# Mutating a nanobody against a BolA-like protein

The target was a BolA-like protein from Mesangiospermae: MGVTKEQVESSLNSKLNPSHLEVTDISGGCGSSFAVEIVSEQFEGKKLLERHRMVNAALEEEMKEIHALSVKKAVTPEQWKKQQESNQSNPAA

The starting nanobody, numbered sequentially along its chain, was: QVQLVESGGGLVQAGGSLRLSCAASGFTVSINSMYWYRQAPGKEREWVAAIASDGSLTEYADSVKGRFTISRDNAKNTVYLQMNSLKPEDTAVYYCYVELRGEYWGQGTQVTVSA

Backbone model:
């Protein structure tokens, strides 16, 4: 038995105070693998690897029970705003 | 399981170019950030470049900015490092890297830049 999506969301909200958070169970509902899209001011000045490690640290307890965590997106609100403007005009990959 | 296999290294003259490839298996490149590191003889492994999962953000070490370009081809589950204007100081073993639950490294590919 893995963790719930709500447990992952709660820990991330509590520790990283995101302005946008999307958690997806990528294990077909088994709670063993999650993809995370997270926007937080706490990422300001941090490189991508450090941001991923901040997410891993926020989920320290959950990581004991899940098999995989994929940080799909870890950006600042400023970066998120720029991406939202691009997405409204059907962005290139 | 998780494997990263680098290729494209070799001997090149200063001012030349090389393109490194990192073929990944056992995980999906399209939902993970990917990284290049290098280790010169007698030095510690150092970060070179990073690319976000969707390619929207790239990062480079100051020593390679403007000369190296990281890119990804998600359909091939592969990451690239285009190295232009190579210098002897770029001589190193280059490693592909991903952070999942832990650290995963490729075997490395040797790049040698001669004067």
């Amino acid at each position: 038995m893995g963790v719930t999506k709500e447990q992952v969301e709660s820990s991330l909200n509590s520790k990283l105070n995101p302005s946008h958070l999307e958690v997806t169970d990528i294990s077909g509902g088994c709670g063993s693998s999650f993809a995370v899209e997270i926007v937080s001011e706490q990422f300001e000045g941090k490189k991508l690897l450090e941001r991923h490690r901040m997410v891993n640290a926020a989920l320290e307890e959950e990581m004991k029970e899940i098999h995989a965590l994929s940080v799909k997106k870890a950006v600042t609100p400023e970066q998120w705003k720029k991406q939202q403007e691009s997405n409204q005009s059907n962005p290139a990959a | 399981q998780v494997q990263l296999v680098e290729s494209g290294g070799g001997l090149v003259q200063a001012g030349g170019s090389l393109r490194l490839s990192c073929a990944a298996s056992g995980f999906t490149v399209s939902i993970n950030s990917m990284y290049w590191y290098r280790q010169a003889p007698g030095k510690e492994r150092e970060w070179v470049a990073a690319i976000a999962s969707d390619g929207s953000l790239t990062e480079y070490a100051d020593s390679v900015k403007g000369r190296f370009t990281i890119s990804r081809d998600n359909a091939k589950n592969t990451v690239y490092l285009q190295m232009n204007s190579l210098k002897p100081e770029d001589t190193a073993v280059y490693y592909c890297y991903v952070e999942l639950r832990g650290e995963y490294w490729g075997q490395g590919t040797q790049v040698t830049v001669s004067a």

None of these binders was made or assayed; all structures and binding effects are computed predictions.

## E99F+R101L

With E99F+R101L in CDR3, the predicted complex was about as tight as before. The starting nanobody had no reliable pose, whereas here Phe99 lay against target Leu49, His52, Arg53 and Asn56, and Leu101 against target Met63, Ile66, His67 and Ala68. These contacts brought no clear advantage, and neither mutation was kept.

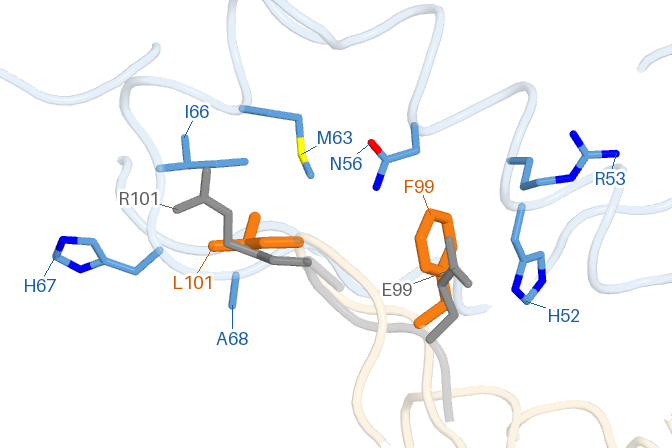
E99F+R101L near target His52, Arg53, Met63 and His67, with old side chains gray, new ones orange and target residues blue. In every panel, a dashed line is a polar contact in that particular model; a bond that most other predictions lack is treated as absent in the text.

## Y97W

The Y97W form was predicted to grip the target less tightly. Neither this CDR3 variant nor the parent sequence could be placed with confidence, so no contact explained the loss.

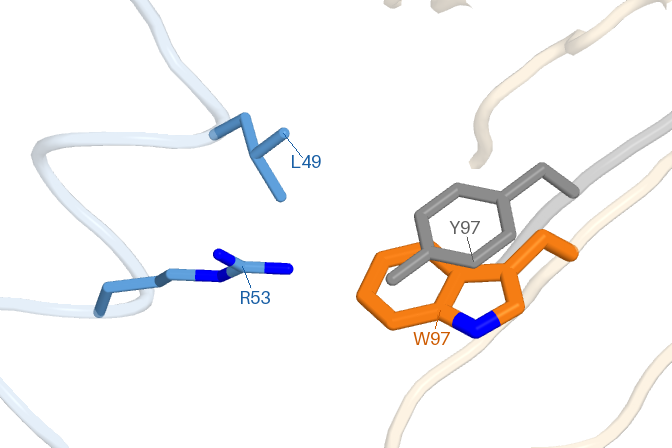
Y97W beside target Leu49 and Arg53.

## R101K

Applied to the parent sequence, R101K favored predicted binding. A pose emerged in which binder Lys101 rested against target Met63 and His67 and hydrogen-bonded to the Ile66 backbone. Charge was conserved, so lysine's slimmer tip may simply have fitted better. This variant became the parent sequence.

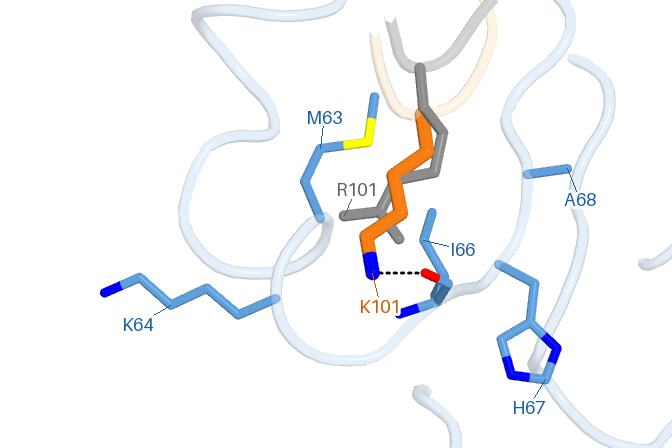
R101K with target Met63, Ile66 and His67.

## A52S+L57E

The computed consequence of A52S+L57E, in CDR2, was a gain in binding. Ala52 had only grazed target Leu48, whereas Ser52 sat against it. Leu57 had lacked a steady partner, but Glu57 met target Leu48, formed a salt bridge with Arg51 and hydrogen-bonded to Gln79. The charge pairing plausibly helped, though neither mutation was tried alone. Both were carried forward.

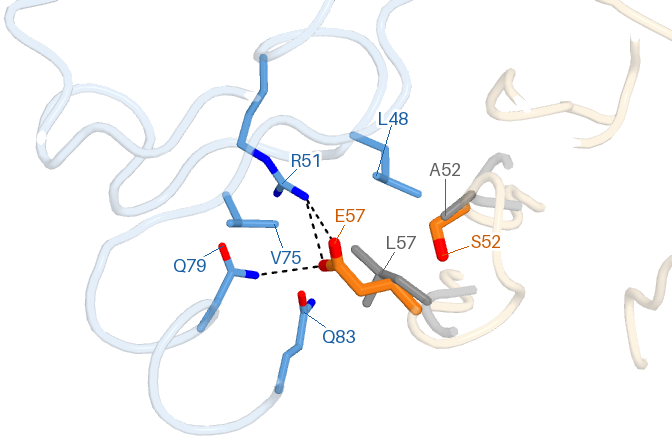
A52S+L57E with target Leu48, Arg51 and Gln79.

## S52N+K101R

When S52N+K101R was introduced, the modelled complex weakened. Asn52 still touched target Leu48, but Arg101 lay against target Ile66 and His67 without lysine's hydrogen bonds, which in the parent sequence reached the Met63 and Ile66 backbones. Given the R101K result, the reversion was the likelier cause.

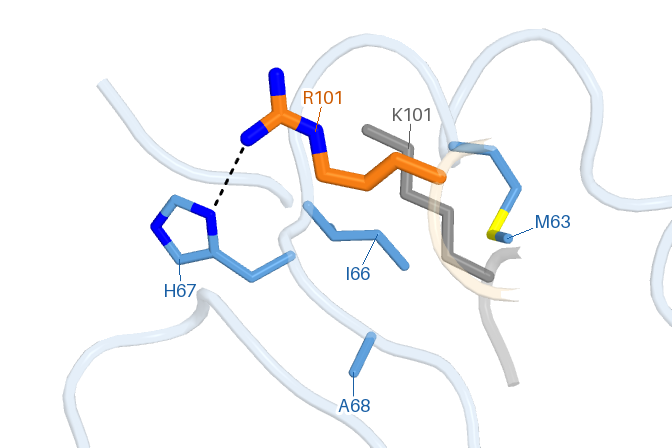
K101R near target Met63, Ile66 and His67.

## S53W+E59Y

The S53W+E59Y variant had a far weaker predicted grip. In the parent sequence, CDR2 Ser53 hydrogen-bonded to the backbone of target Lys72, while Glu59 lay along target Lys47 and Leu48 and bonded to the latter's backbone. With two bulky rings replacing these polar groups, no dependable pose remained.

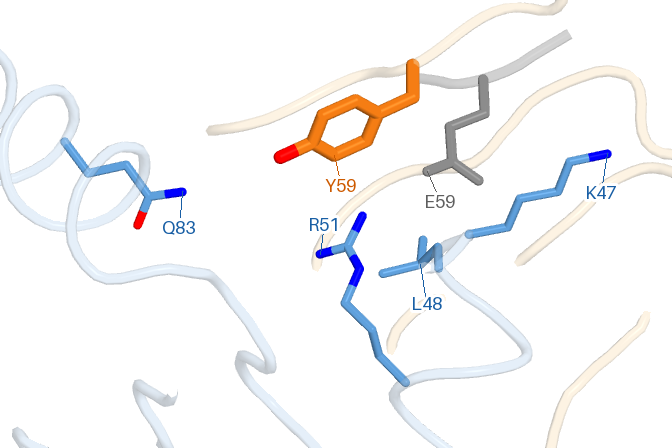
E59Y with target Lys47, Leu48 and Arg51.

## Y35I+L100S

Y35I+L100S strongly disfavored modelled binding. In CDR1, Ile35 kept tyrosine's contact with target Leu49. Leu100 had brushed target Asn56, Met63, Leu69 and Ser70, but Ser100 brushed only Met63, and binder Ser52 lost target Leu48. The smaller side chains may have loosened the fit.

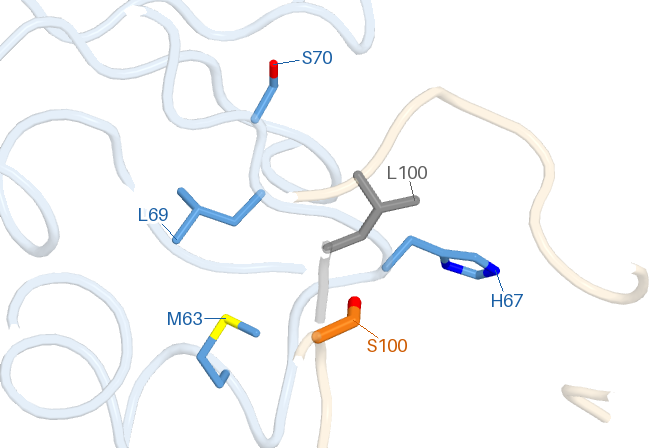
L100S near target Met63, Leu69 and Ser70.

## N32Q+E59F

For N32Q+E59F, the predicted result was a large loss of binding. CDR1 Asn32 had touched and hydrogen-bonded to target Ser70, and the variant could not be reliably placed. Glutamine may have been too long, and phenylalanine could not supply Glu59's hydrogen bond to target Leu48.

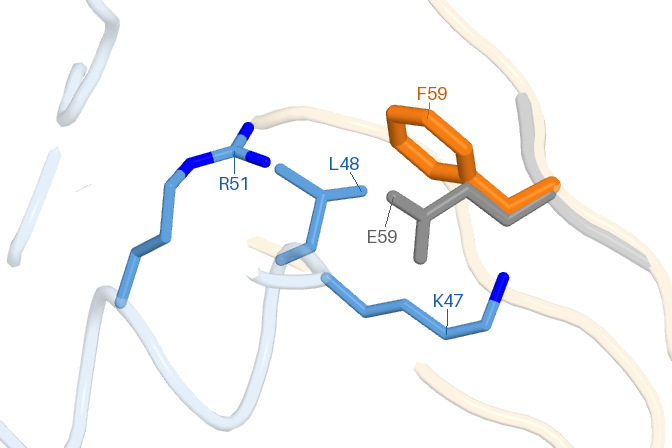
E59F laid onto the parent sequence's pose, beside target Lys47, Leu48 and Arg51.

## I31L+A50W

With I31L+A50W, the computed complex was far weaker and lost its defined pose. CDR1 Ile31 had leaned on target Ser70 and Lys72, and CDR2 Ala50 had just reached target Leu48. Crowding by tryptophan seemed likelier than harm from the conservative leucine, though this variant did not separate them.

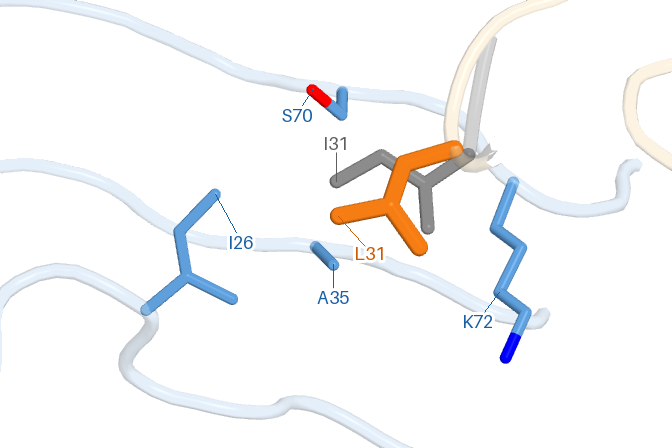
I31L laid onto the parent sequence's pose, near target Ser70 and Lys72.

## D54Q+E99S

The D54Q+E99S form was expected to hold the target far less tightly. Binder Asp54 had paired with target Lys73, while Glu99 had lain against target Leu49 and Arg53, salt-bridging Arg53 and hydrogen-bonding to Asn56. Both acids went together and the pose became uncertain, so neither could be singled out.

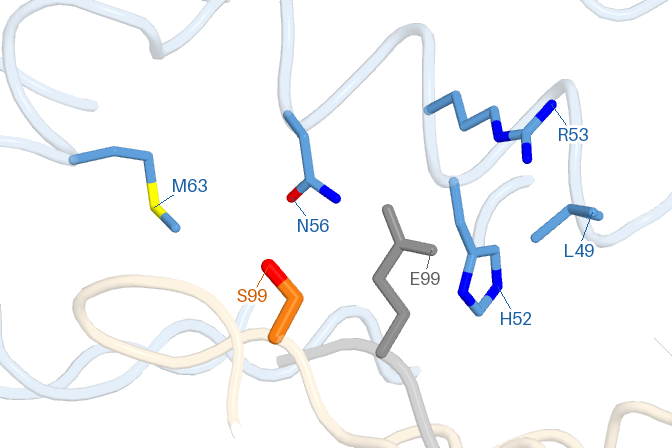
E99S with target Leu49, Arg53 and Asn56.

## Y97L

On its own, Y97L strongly disfavored predicted binding. Binder Tyr97 had hydrogen-bonded to target Arg53, and leucine left no trustworthy pose. Since tryptophan had also lost, the position seemed to suit tyrosine's particular size and shape.

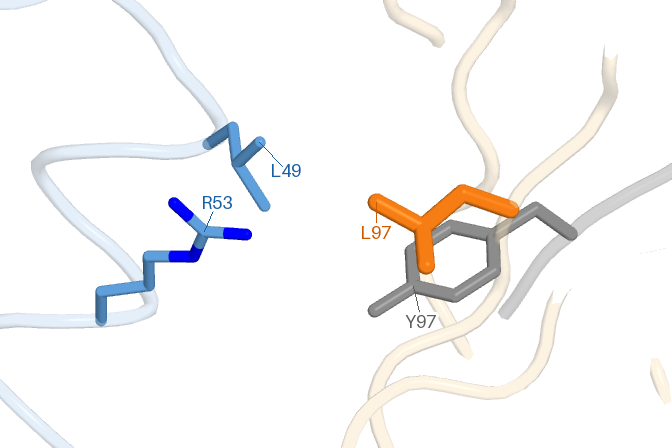
Y97L beside target Leu49 and Arg53.

## I31L+E99L

The modelled effect of I31L+E99L was a large gain in binding. Leu31 kept isoleucine's contacts with target Ser70 and Lys72. Leu99 gave up glutamate's salt bridge and hydrogen bond and nestled against Leu49, His52 and Arg53 on the target helix. The backbone of binder Leu100 gained a hydrogen bond to target Asn56, while binder Tyr97 lost its bond to Arg53.

This helix face may have preferred a nonpolar partner, although Phe99 had brought no gain in an earlier pair and Leu31 could have contributed. Both mutations joined the parent sequence.

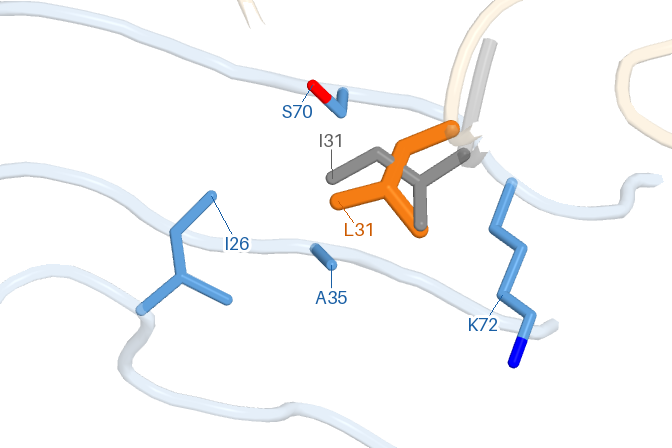
I31L with target Ile26, Ala35, Ser70 and Lys72.

## L31T

When L31T was introduced, the predicted complex weakened. Thr31 still touched target Lys72 but traded leucine's packing against target Ser70 for a hydrogen bond from its own backbone. The larger nonpolar side chain was apparently worth more.

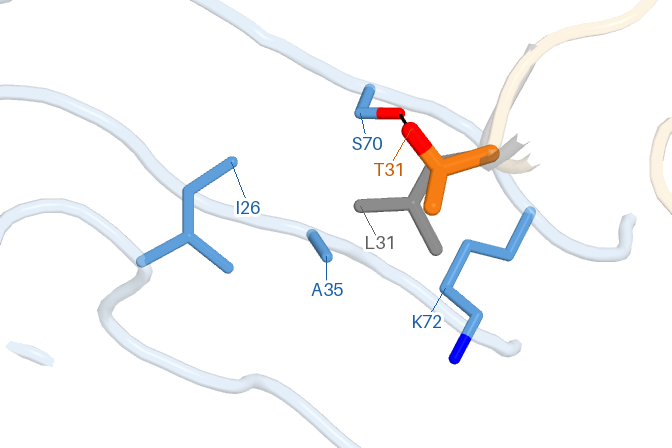
L31T near target Ser70 and Lys72.

## S33H+D54E

The S33H+D54E variant gripped far less tightly in the prediction. CDR1 Ser33 had skimmed target Leu48, whereas His33 pressed against Leu48 and His52 and hydrogen-bonded to the Val71 backbone. Binder Leu99 and Lys101 also gained contacts. However, Glu54 lost aspartate's salt bridge to target Lys73, and binder Leu31 and Asn32 lost their packing, which seemingly outweighed the additions.

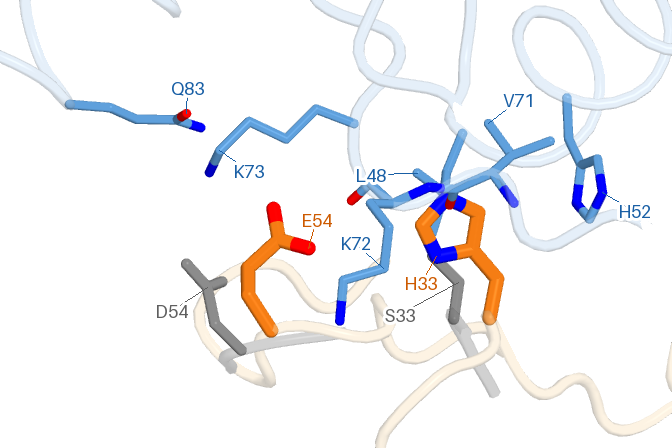
S33H+D54E with target Leu48, His52, Val71 and Lys73.

## T28P+L100M

T28P+L100M was roughly neutral for computed binding and was not kept. CDR1 position 28 had no steady contact either way, and Met100 retained the backbone hydrogen bond to target Asn56. Binder Ser56 gained a bond to target Gln83, while binder Asn32 let go of Ser70.

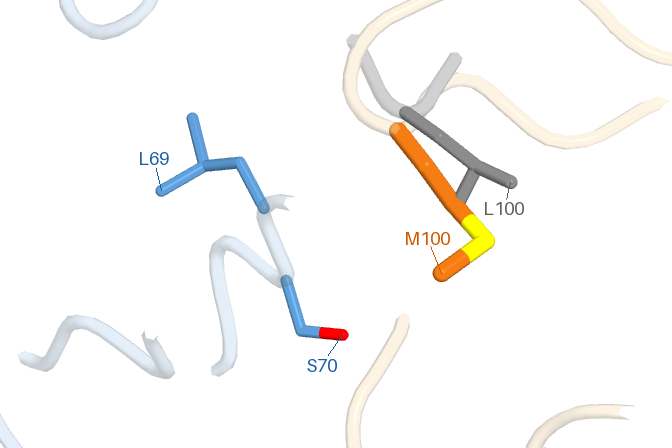
L100M beside target Leu69 and Ser70.

## L100M+G102Y

L100M+G102Y made little predicted difference to complex formation, and the parent sequence stood. Met100 again kept the bond to target Asn56, and neither glycine nor tyrosine at CDR3 position 102 engaged the target steadily. Binder Ser53 picked up packing against target Lys72, and binder Leu31 lost Ser70.

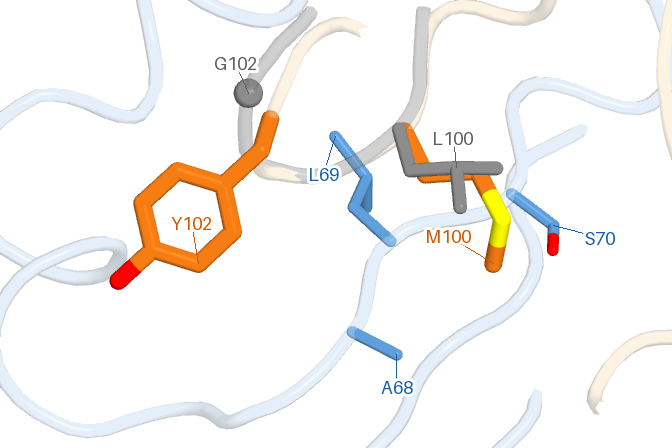
L100M+G102Y near target Ala68, Leu69 and Ser70.

## Y35R+L100N

With Y35R+L100N, the modelled complex was far weaker and had no settled pose. Binder Tyr35 had covered target Leu49, probably a poor neighbor for a charged arginine. Leu100 had bonded to target Asn56 through its backbone, but harm from asparagine could not be excluded.

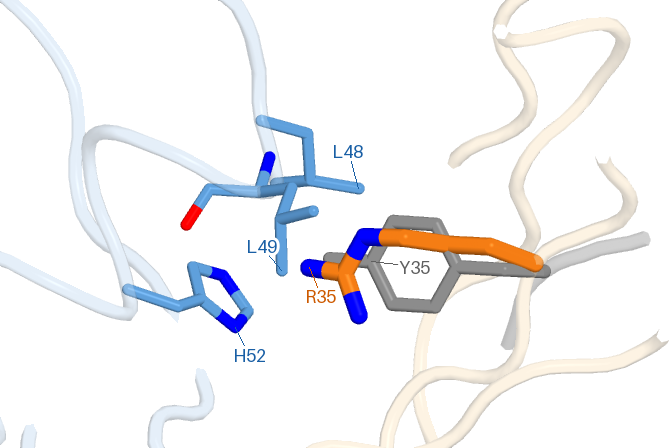
Y35R with target Leu48, Leu49 and His52.

## Y35M+E103Y

The Y35M+E103Y form was predicted to hold on far less tightly. Met35 preserved the contact with target Leu49, but in CDR3, Tyr103 offered no steady replacement for glutamate's salt bridge to target Arg53. Binder Leu99 gained target Asn56, and binder Leu31 lost Ser70. Either the missing charge or the missing ring at 35 could have been responsible.

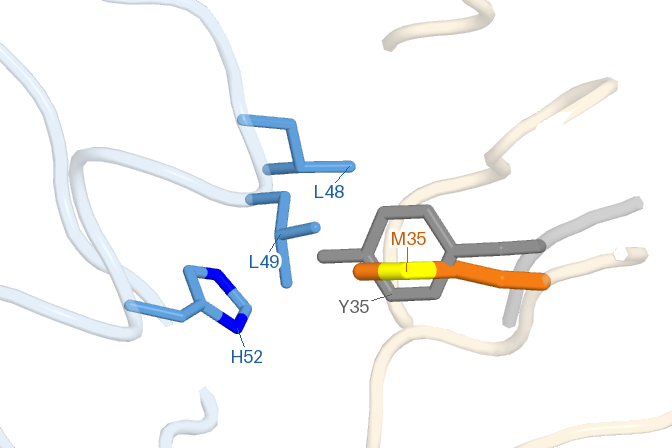
Y35M with target Leu48, Leu49 and His52.

## S52D+L100W

Applied to the parent sequence, S52D+L100W strongly disfavored predicted binding. Asp52 stayed against target Leu48 and added a salt bridge to Lys73, which binder Ser56 also hydrogen-bonded. Trp100 met target Ala68 and bonded to Ser70 instead of Asn56, while binder Lys101 gained target His67 but lost its bond to the Met63 backbone. Tryptophan may have displaced CDR3, though the contacts did not explain so large a loss.

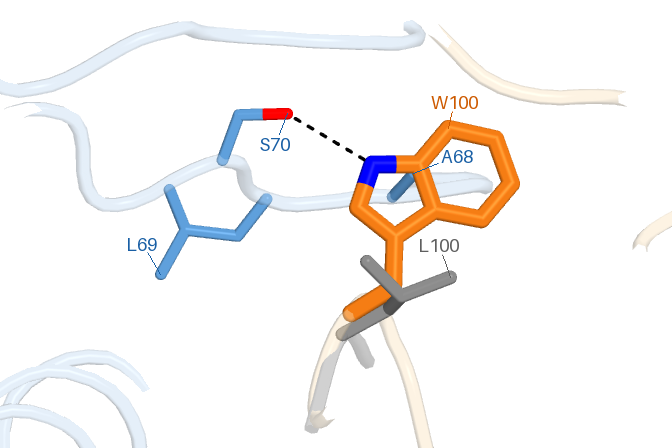
L100W near target Ala68, Leu69 and Ser70.

## The final sequence and what the target wanted

The best design carried I31L+A52S+L57E+E99L+R101K, had a confidently modelled interface and was predicted to bind far better than the start: QVQLVESGGGLVQAGGSLRLSCAASGFTVSLNSMYWYRQAPGKEREWVAAISSDGSETEYADSVKGRFTISRDNAKNTVYLQMNSLKPEDTAVYYCYVLLKGEYWGQGTQVTVSA

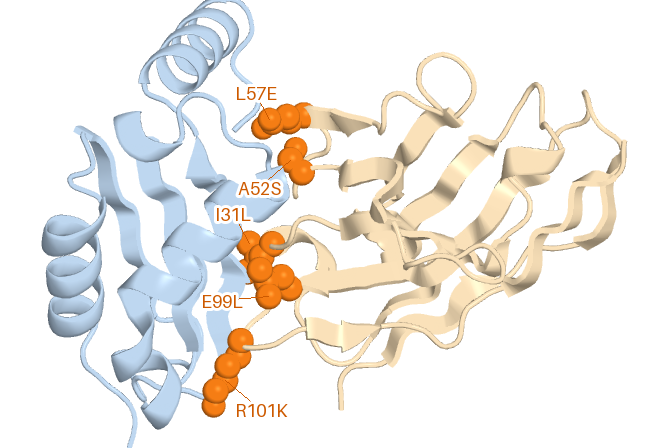
The whole final complex, with the target pale blue, the binder pale orange and the mutated side chains as orange spheres.

The predictions favored a largely nonpolar center, with binder Tyr35, Tyr97 and Leu99 gathered around target Leu49. Acids paired with the target's basic residues around it: Asp54 with Lys73, Glu57 with Arg51 and Glu103 with Arg53. Binder Ser53, Glu59 and Lys101 hydrogen-bonded to the target's backbone, and the backbone at 100 bonded to target Asn56. Aliphatic Leu31 and polar Asn32 held target Ser70, small Ser52 met target Leu48, and framework Trp47 rested on target Lys47.

Single mutations supported Lys101 over arginine, Leu31 over threonine, and Tyr97 over leucine or tryptophan. Less directly, paired mutations argued against replacing Tyr35, altering the acids at 54, 59 or 103, or enlarging the small residues at 33, 50, 52 and 53. Position 100 tolerated methionine, but variants with serine, asparagine or tryptophan there fared badly. Overall, the predictions disfavored new contacts that came at the expense of this network.